The target is the beta subunit of an archaeal prefoldin, a chaperone that holds unfolded proteins. The site is a helical surface where hydrophobic side chains lie among charged and polar ones, and the binder is an antibody Fv.

Target sequence: MANIQESIMEFEKARNQLLSISAQKQQLQLQSEALGQALDELKDSKEEKVFKAVGNILILKDAKEVKKEVDEQKETVDLRFKTVQKQEDALIDKMNKLKNEIEKAQKSASASAGSGKQSKSS

Starting antibody: VH: EVQLVQSGAEVKKPGASVKVSCKASGYTLTIYEHHWVRQAPGQGLEWIGGIFILAGETFYRRKFQGRVTMTADTSTSTVYMELSSLRSEDTAVYYCARADVIKRSFEYWGQGTLVTVSS VL: DVQVTQSPSSLSASVGDRVTITCRSSESVPEFRGLYILSWYLHKPGKAPQLLIYEASKRASGVPDRFSGSGSGTDFTLTISSLQPEDFATYYCQQAGYFLFTFGQGTKVEIK

Co-folded model of the target and the binder:
């Protein structure tokens, strides 16, 4: 049986990691959606040239090259999203295991302390 | 059996403070969040804030920042909410509730504590 | 601060009616493992609130299957497929952030 104090400390660590990872995941999802919208607009456009925002400046570029750049960016973001989602799943599984261990250990301690005279069952 | 049992009703004057207790049983206090929700007469449910004891973290709705303090005593399995500088509009039933850190929903609630602030 | 708005604020319906309550958040509702952290509660006078739906669509223990939740992003719905006399109550949606929680203003359901 793992040390209950060690399990509690690991639970806290995993919770903080989960909150951080889930926020990162949400940011990646928003980035992917924005890139997807840009690709949809580029697909529907017949314009040969488009403006690309670089900081606060708009630069005229070939639409075909921008579409390729946005496609590659979205692929990269989507791969990172999948990686972060796997990390999130692992943290949730770890937290569920730790919760079960902690509460099992608490029930064992309570059972040894709670052996008293009872006229009524719970 | 998960239970949350709150302290009894309180009557306070404006400007005073109130400290409501919520005694927990049937679970490990430190691995859950404990939150406080109130309902003033004729109003809806209002989240006040919460505490996660392990991290020493408290989270307060901005409206209550500076007037509310949430604490816990793990030796008695009790969480507390103290609300200061009471006003008549703080008259409400105050509930404690437990949240699972993943589901983030309030499945278990205390019975409620009526706090009346009268001038 | 996140704002959560329910519609309608109140309604009257007959036993057996299908009732739909909507919940809109001013910001996208956070997710864990693709499950939105949005809950629905039933609240009757003199009683503690009761969790009905968590993670947008999952029924809490002991909740009848006439209650269902759905939605995504910022828009969520509670449906009562066949209203019963005991369903007279005020219903609240609740959006959870990673740290903060926000209730909707409530929807009072009155049974004719």
């Amino acid at each position: 049986m793992a040390n209950i104090q060690e399990s509690i400390m690991e639970f806290e660590k995993a919770r903080n990691q989960l909150l951080s990872i889930s926020a990162q995941k949400q940011q990646l999802q928003l980035q992917s959606e924005a890139l997807g919208q840009a690709l949809d607009e580029l697909k529907d456009s017949k314009e040969e040239k488009v403006f690309k925002a670089v900081g606060n400046i708009l630069i005229l570029k070939d639409a075909k090259e921008v579409k390729k750049e946005v496609d590659e960016q979205k692929e990269t973001v989507d791969l990172r999203f999948k990686t972060v989602q796997k990390q999130e799943d692992a943290l949730i599984d770890k937290m569920n295991k730790l919760k079960n261990e902690i509460e099992k250990a608490q029930k064992s301690a309570s059972a040894s302390a709670g052996s008293g005279k009872q006229s009524k069952s719970s | 059996e998960v239970q949350l049992v709150q302290s009894g009703a309180e009557v306070k004057k404006p400007g005073a403070s109130v400290k409501v207790s919520c005694k927990a049983s049937g679970y490990t206090l430190t691995i859950y969040e404990h939150h406080w929700v109130r309902q003033a007469p004729g109003q809806g449910l209002e989240w006040i804030g919460g505490i996660f004891i392990l991290a020493g973290e408290t989270f307060y709705r901005r409206k209550f920042q500076g007037r509310v303090t949430m604490t816990a005593d793990t030796s008695t399995s009790t969480v507390y909410m103290e609300l200061s500088s009471l006003r008549s509009e703080d008259t409400a039933v105050y509930y404690c509730a437990r949240a699972d850190v993943i589901k983030r929903s309030f499945e278990y609630w205390g019975q409620g504590t009526l706090v009346t602030v009268s001038s | 601060d996140v704002q959560v708005t329910q519609s309608p604020s109140s309604l009257s319906a007959s036993v057996g009616d299908r009732v739909t309550i909507t919940c809109r958040s001013s910001e996208s509702v956070p997710e864990f493992r693709g499950l939105y952290i949005l809950s629905w509660y039933l609240h009757k006078p003199g009683k503690a609130p009761q969790l009905l739906i968590y993670e947008a669509s999952k029924r809490a223990s002991g909740v009848p299957d006439r209650f269902s939740g759905s939605g995504s992003g910022t828009d969520f719905t509670l449906t009562i497929s066949s209203l019963q006399p005991e369903d007279f109550a005020t219903y609240y949606c609740q959006q959870a952030g990673y740290f903060l929680f926000t209730f909707g203003q409530g929807t009072k359901v009155e049974i004719k």

Numbering runs sequentially along each chain rather than following an antibody scheme. All structures and binding effects described here are computed, not measured. Each trial alters the current lead, the best design so far, which is initially the starting antibody.

## Trial 1: Heavy-chain L54

What does L to V at heavy-chain position 54 do, where leucine rests against target I8 and E12? Predicted affinity holds steady, and the current lead stays. Valine reaches the same residues, so leucine's extra length appears unnecessary.

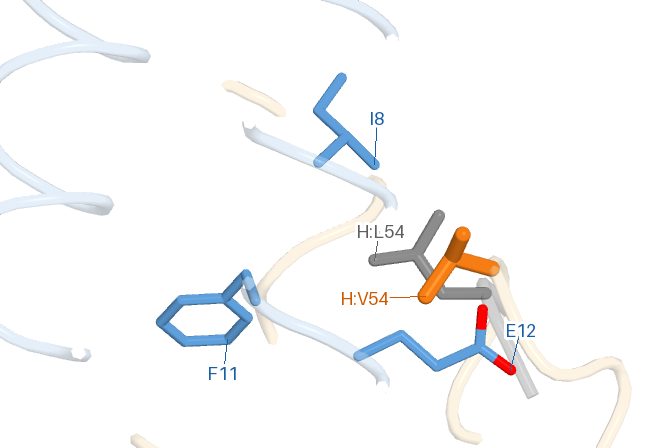
L to V at heavy-chain position 54, with the old side chain gray, the new one orange and target I8, F11 and E12 blue. Each close-up shows one of several predicted models, with close polar atoms joined by dashes; the text follows the consensus of the predictions, so the two can differ.

## Trial 2: Heavy-chain F52 and D100

Heavy-chain F52 lies against target F11 and R15, while heavy-chain D100 forms a salt bridge with target K99. What follows from F to E at position 52 plus D to E at position 100?

The modelled interface is about as good as before, and neither replacement is kept. E100 preserves the salt bridge. E52 still touches target R15, but loses F11 and sits near the like-charged E12, apparently at little net cost.

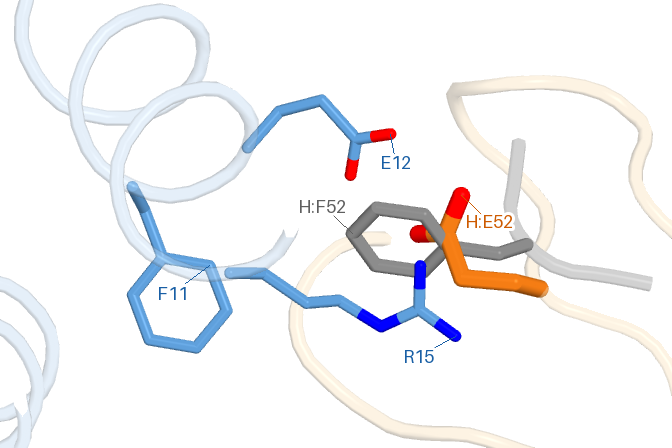
F to E at heavy-chain position 52, beside target F11, E12 and R15.

## Trial 3: Heavy-chain L54 again

How does L to K at heavy-chain position 54 fare, putting a positive charge where leucine meets target I8 and E12? Predicted affinity is essentially unchanged, so leucine remains. Lysine touches E12 without forming a salt bridge and loses I8, suggesting that this hydrophobic contact is dispensable.

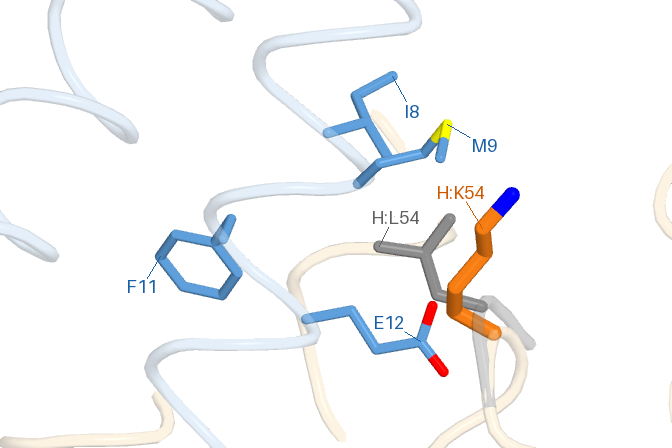
L to K at heavy-chain position 54, near target I8, M9, F11 and E12.

## Trial 4: Heavy-chain V101

In CDR-H3, valine nestles against target F11 and R15. What happens with V to Y at heavy-chain position 101?

The modelled interface deteriorates, and valine stays. Tyrosine contacts target F11 and M95, while neighbouring heavy-chain I102 loses M95. The larger ring may displace existing packing instead of adding to it.

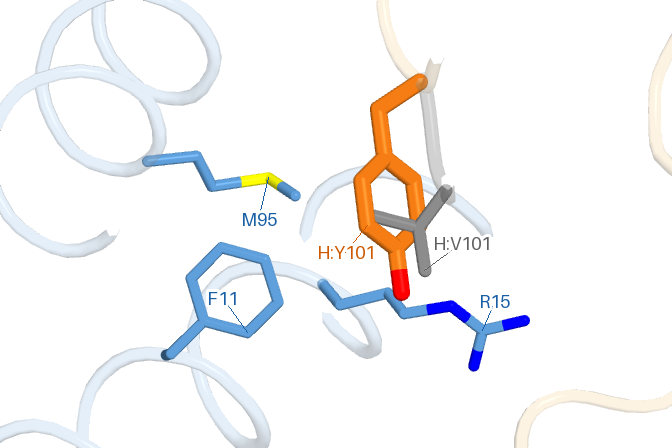
V to Y at heavy-chain position 101, with target F11, R15 and M95.

## Trial 5: Heavy-chain I102

What is the effect of I to Q at heavy-chain position 102, whose isoleucine sits on target I92 and M95? Predicted affinity decreases, and the replacement is dropped. The variant cannot be placed reliably, so its contacts are unknown, but a polar amide plausibly suits this hydrophobic patch poorly.

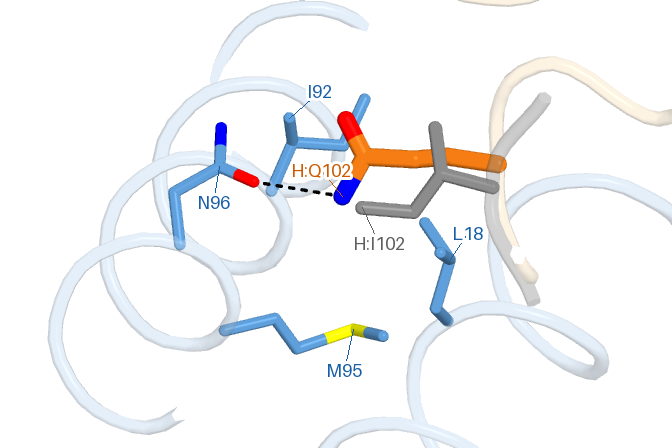
I to Q at heavy-chain position 102, with target L18, I92, M95 and N96.

## Trial 6: Heavy-chain I31

This CDR-H1 isoleucine touches target F11, K99, I102 and E103. What does I to Q at heavy-chain position 31 bring?

The modelled interface deteriorates, leaving the current lead in place. The binding geometry is too uncertain to interpret, though glutamine probably covers target F11 and I102 less well than a branched hydrocarbon does.

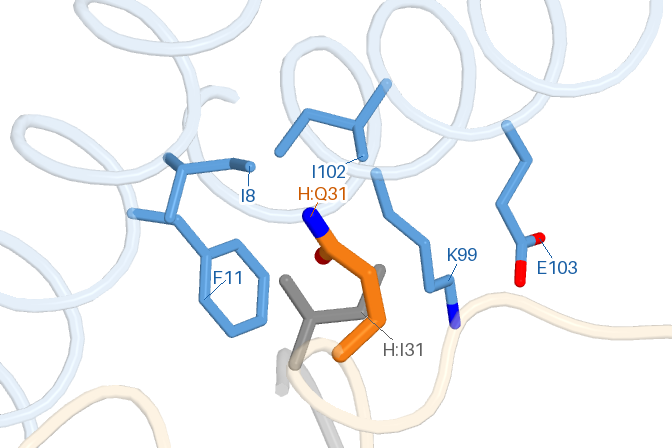
I to Q at heavy-chain position 31, laid onto the earlier design's pose beside target I8, F11, K99, I102 and E103.

## Trial 7: Heavy-chain E57 and D100

Heavy-chain E57 and D100 form salt bridges with target R15 and K99, respectively. What if E to Y at position 57 accompanies D to Y at position 100?

Predicted affinity stays about level, and the pair is not adopted. The antibody sits differently, with Y57 against target F11 and K99 and Y100 just grazing target L19. The new arrangement may offset the lost salt bridges, so this says little about their value in the original one.

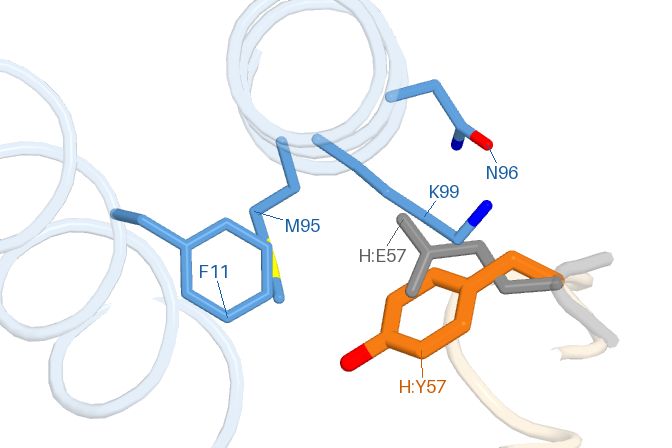
E to Y at heavy-chain position 57, with the old binder laid onto the new pose near target F11, M95, N96 and K99.

## Trial 8: Heavy-chain Y27 and T28

Heavy-chain Y27 only brushes target E103, while its neighbour T28 contacts target I102 and Q106. How do Y to F at position 27 and T to Q at position 28 fare together?

The modelled interface is no better or worse, so both are set aside. F27 skims target Q106, and Q28 keeps target I102 while making a backbone hydrogen bond to Q106. Packing lost elsewhere, at target E103 and R15, may cancel any benefit.

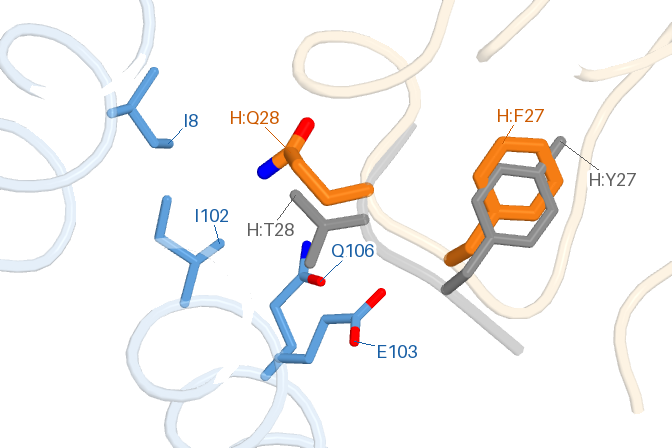
Y to F at heavy-chain position 27 and T to Q at position 28, with target I8, I102, E103 and Q106.

## Trial 9: Light-chain Y98

This CDR-L3 tyrosine covers target L19, S22 and A23 and hydrogen-bonds to the S22 backbone. What comes of Y to H at light-chain position 98?

Predicted affinity hardly moves, and the current lead stands. Histidine gives up those interactions for a glancing contact with target Q26. The contacts do not explain why this costs so little.

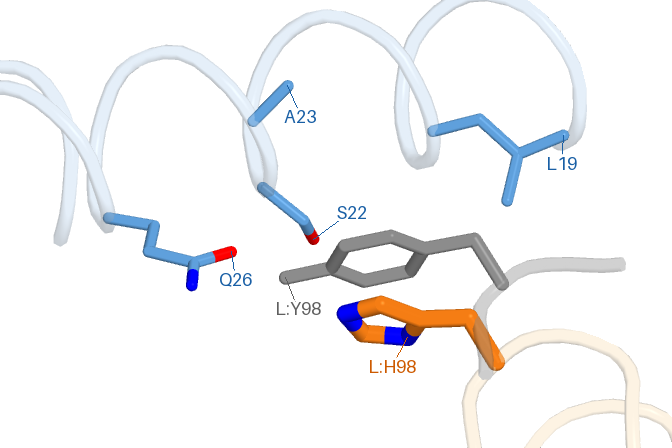
Y to H at light-chain position 98, beside target L19, S22, A23 and Q26.

## Trial 10: Heavy-chain A55

What about A to H at heavy-chain position 55, where alanine touches target E12 and hydrogen-bonds to it through the backbone? The modelled interface remains comparable, and alanine is retained. Histidine also hydrogen-bonds to E12, probably an even exchange.

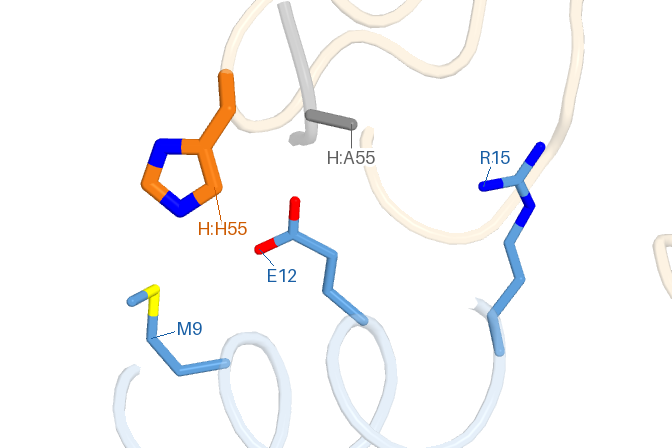
A to H at heavy-chain position 55, near target M9, E12 and R15.

## Trial 11: Heavy-chain I102 again

How does I to L at heavy-chain position 102 affect the fit against target I92 and M95? There is no appreciable change in predicted affinity, so isoleucine stays. Leucine covers the same residues. Alongside the glutamine result, this suggests that hydrophobicity matters more here than the position of the branch.

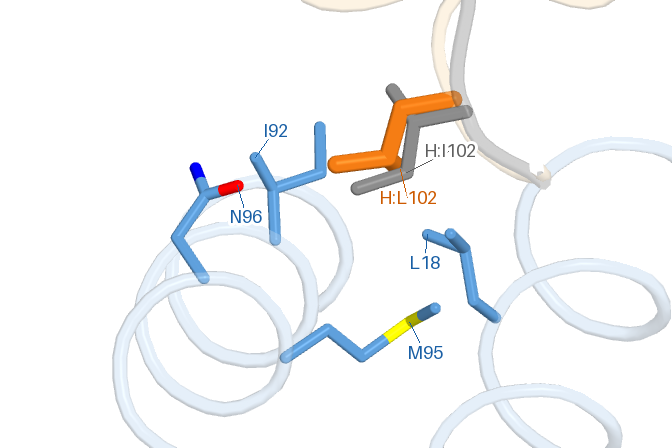
I to L at heavy-chain position 102, with target L18, I92, M95 and N96.

## Trial 12: Heavy-chain D100 alone

Aspartate here pairs with target K99. What does D to H at heavy-chain position 100 do?

Predicted affinity decreases sharply, and the replacement is discarded. No dependable structure emerges, but losing the charge pair is a likely cause. The earlier glutamate variant keeps that pair, while the tyrosine variant holds level with a second replacement and a different pose.

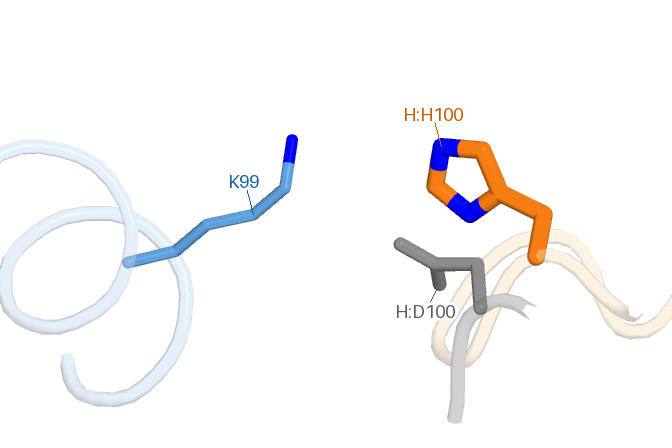
D to H at heavy-chain position 100, with target K99.

## Trial 13: Light-chain E31

This CDR-L1 glutamate makes only faint contact with target K25, Q29 and E88. What follows from E to Q at light-chain position 31?

The modelled interface improves, and this variant becomes the current lead. Q31 makes a backbone hydrogen bond to target K25. Removing a negative charge near target E88 may ease repulsion and let the loop settle.

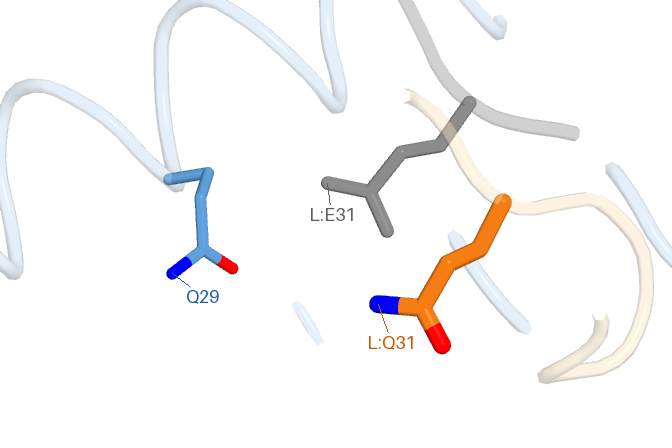
E to Q at light-chain position 31, with target Q29.

## Trial 14: Heavy-chain T30 and light-chain Y98

In the current lead, heavy-chain T30 scarcely reaches target I8, and light-chain Y98 rests on target S22. What results from T to I at heavy-chain position 30 with Y to N at light-chain position 98?

Predicted affinity increases, and both replacements carry forward. I30 packs against target I8, while N98 contacts target L19 and hydrogen-bonds to its backbone, although heavy-chain V101 loses target F11 and R15. The added hydrophobic surface, the compact amide or both could be responsible, since neither is tested alone.

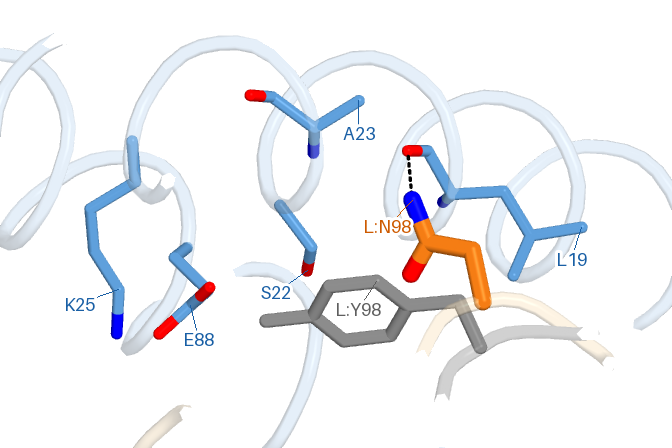
Y to N at light-chain position 98, with target L19, S22, A23, K25 and E88.

## Trial 15: Heavy-chain L54 and light-chain Q31

Heavy-chain L54 meets target I8 and E12, and light-chain Q31 has its backbone hydrogen bond to target K25. What happens with L to I at heavy-chain position 54 plus Q to A at light-chain position 31?

The modelled interface deteriorates, so neither is kept. The pose shifts, with I54 retaining leucine's partners and A31 losing target K25 and only skimming S22 and Q26. Given the earlier tolerance at position 54, alanine is the likelier cause, but this trial cannot separate the two.

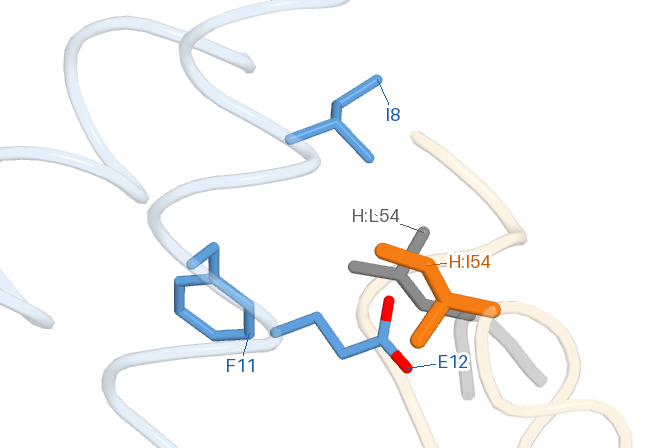
L to I at heavy-chain position 54, beside target I8, F11 and E12.

## Trial 16: Light-chain F32

Phenylalanine here lies against target L18, S22, E88 and I92. How does F to R at light-chain position 32 fare?

Predicted affinity increases, making this the current lead. Arginine keeps target L18 and I92, and heavy-chain V101 regains target F11. Arginine's hydrocarbon stem may supply the packing while its charge suits the acidic surroundings, but it forms no modelled salt bridge, so the reason is uncertain.

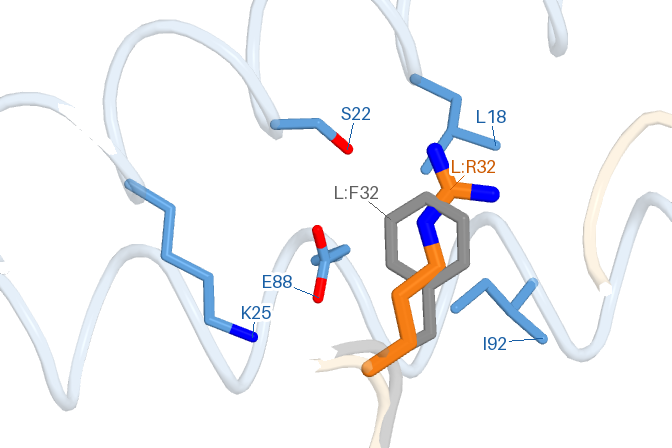
F to R at light-chain position 32, with target L18, S22, K25, E88 and I92.

## The design and its target

The best design overall is: VH: EVQLVQSGAEVKKPGASVKVSCKASGYTLIIYEHHWVRQAPGQGLEWIGGIFILAGETFYRRKFQGRVTMTADTSTSTVYMELSSLRSEDTAVYYCARADVIKRSFEYWGQGTLVTVSS VL: DVQVTQSPSSLSASVGDRVTITCRSSESVPQRRGLYILSWYLHKPGKAPQLLIYEASKRASGVPDRFSGSGSGTDFTLTISSLQPEDFATYYCQQAGNFLFTFGQGTKVEIK

It carries T to I at heavy-chain position 30 and, in the light chain, E to Q at position 31, F to R at position 32 and Y to N at position 98. Its modelled interface improves greatly on the starting one and is predicted with confidence.

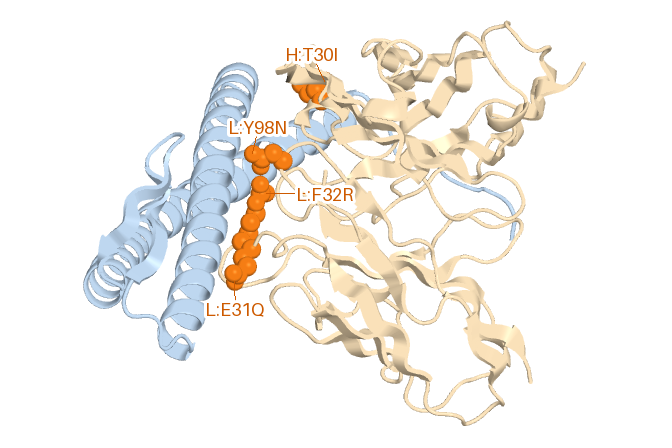
The whole final complex, with the target pale blue, the binder pale orange and side chains that differ from the start as orange spheres.

The predictions favor a hydrophobic centre: heavy-chain I31 against target F11 and I102, isoleucine or leucine at heavy-chain position 102 against target I92 and M95, and a compact valine at heavy-chain position 101. Around it, charges are matched. An acidic side chain at heavy-chain position 100 meets target K99, heavy-chain E33 and E57 meet target R15, and light-chain R33 meets target D93, though of these only position 100 is tested alone.

In the light chain, the predictions prefer neutral glutamine at position 31 near target K25 and arginine at position 32 against target L18 and I92. Heavy-chain I30 on target I8 and light-chain N98 on target L19 are favored as a pair, while heavy-chain positions 54 and 55 appear tolerant. The changes to avoid, on these predictions, are a polar amide at heavy-chain position 31 or 102, a bulky ring at heavy-chain position 101, and histidine in place of the acid facing target K99.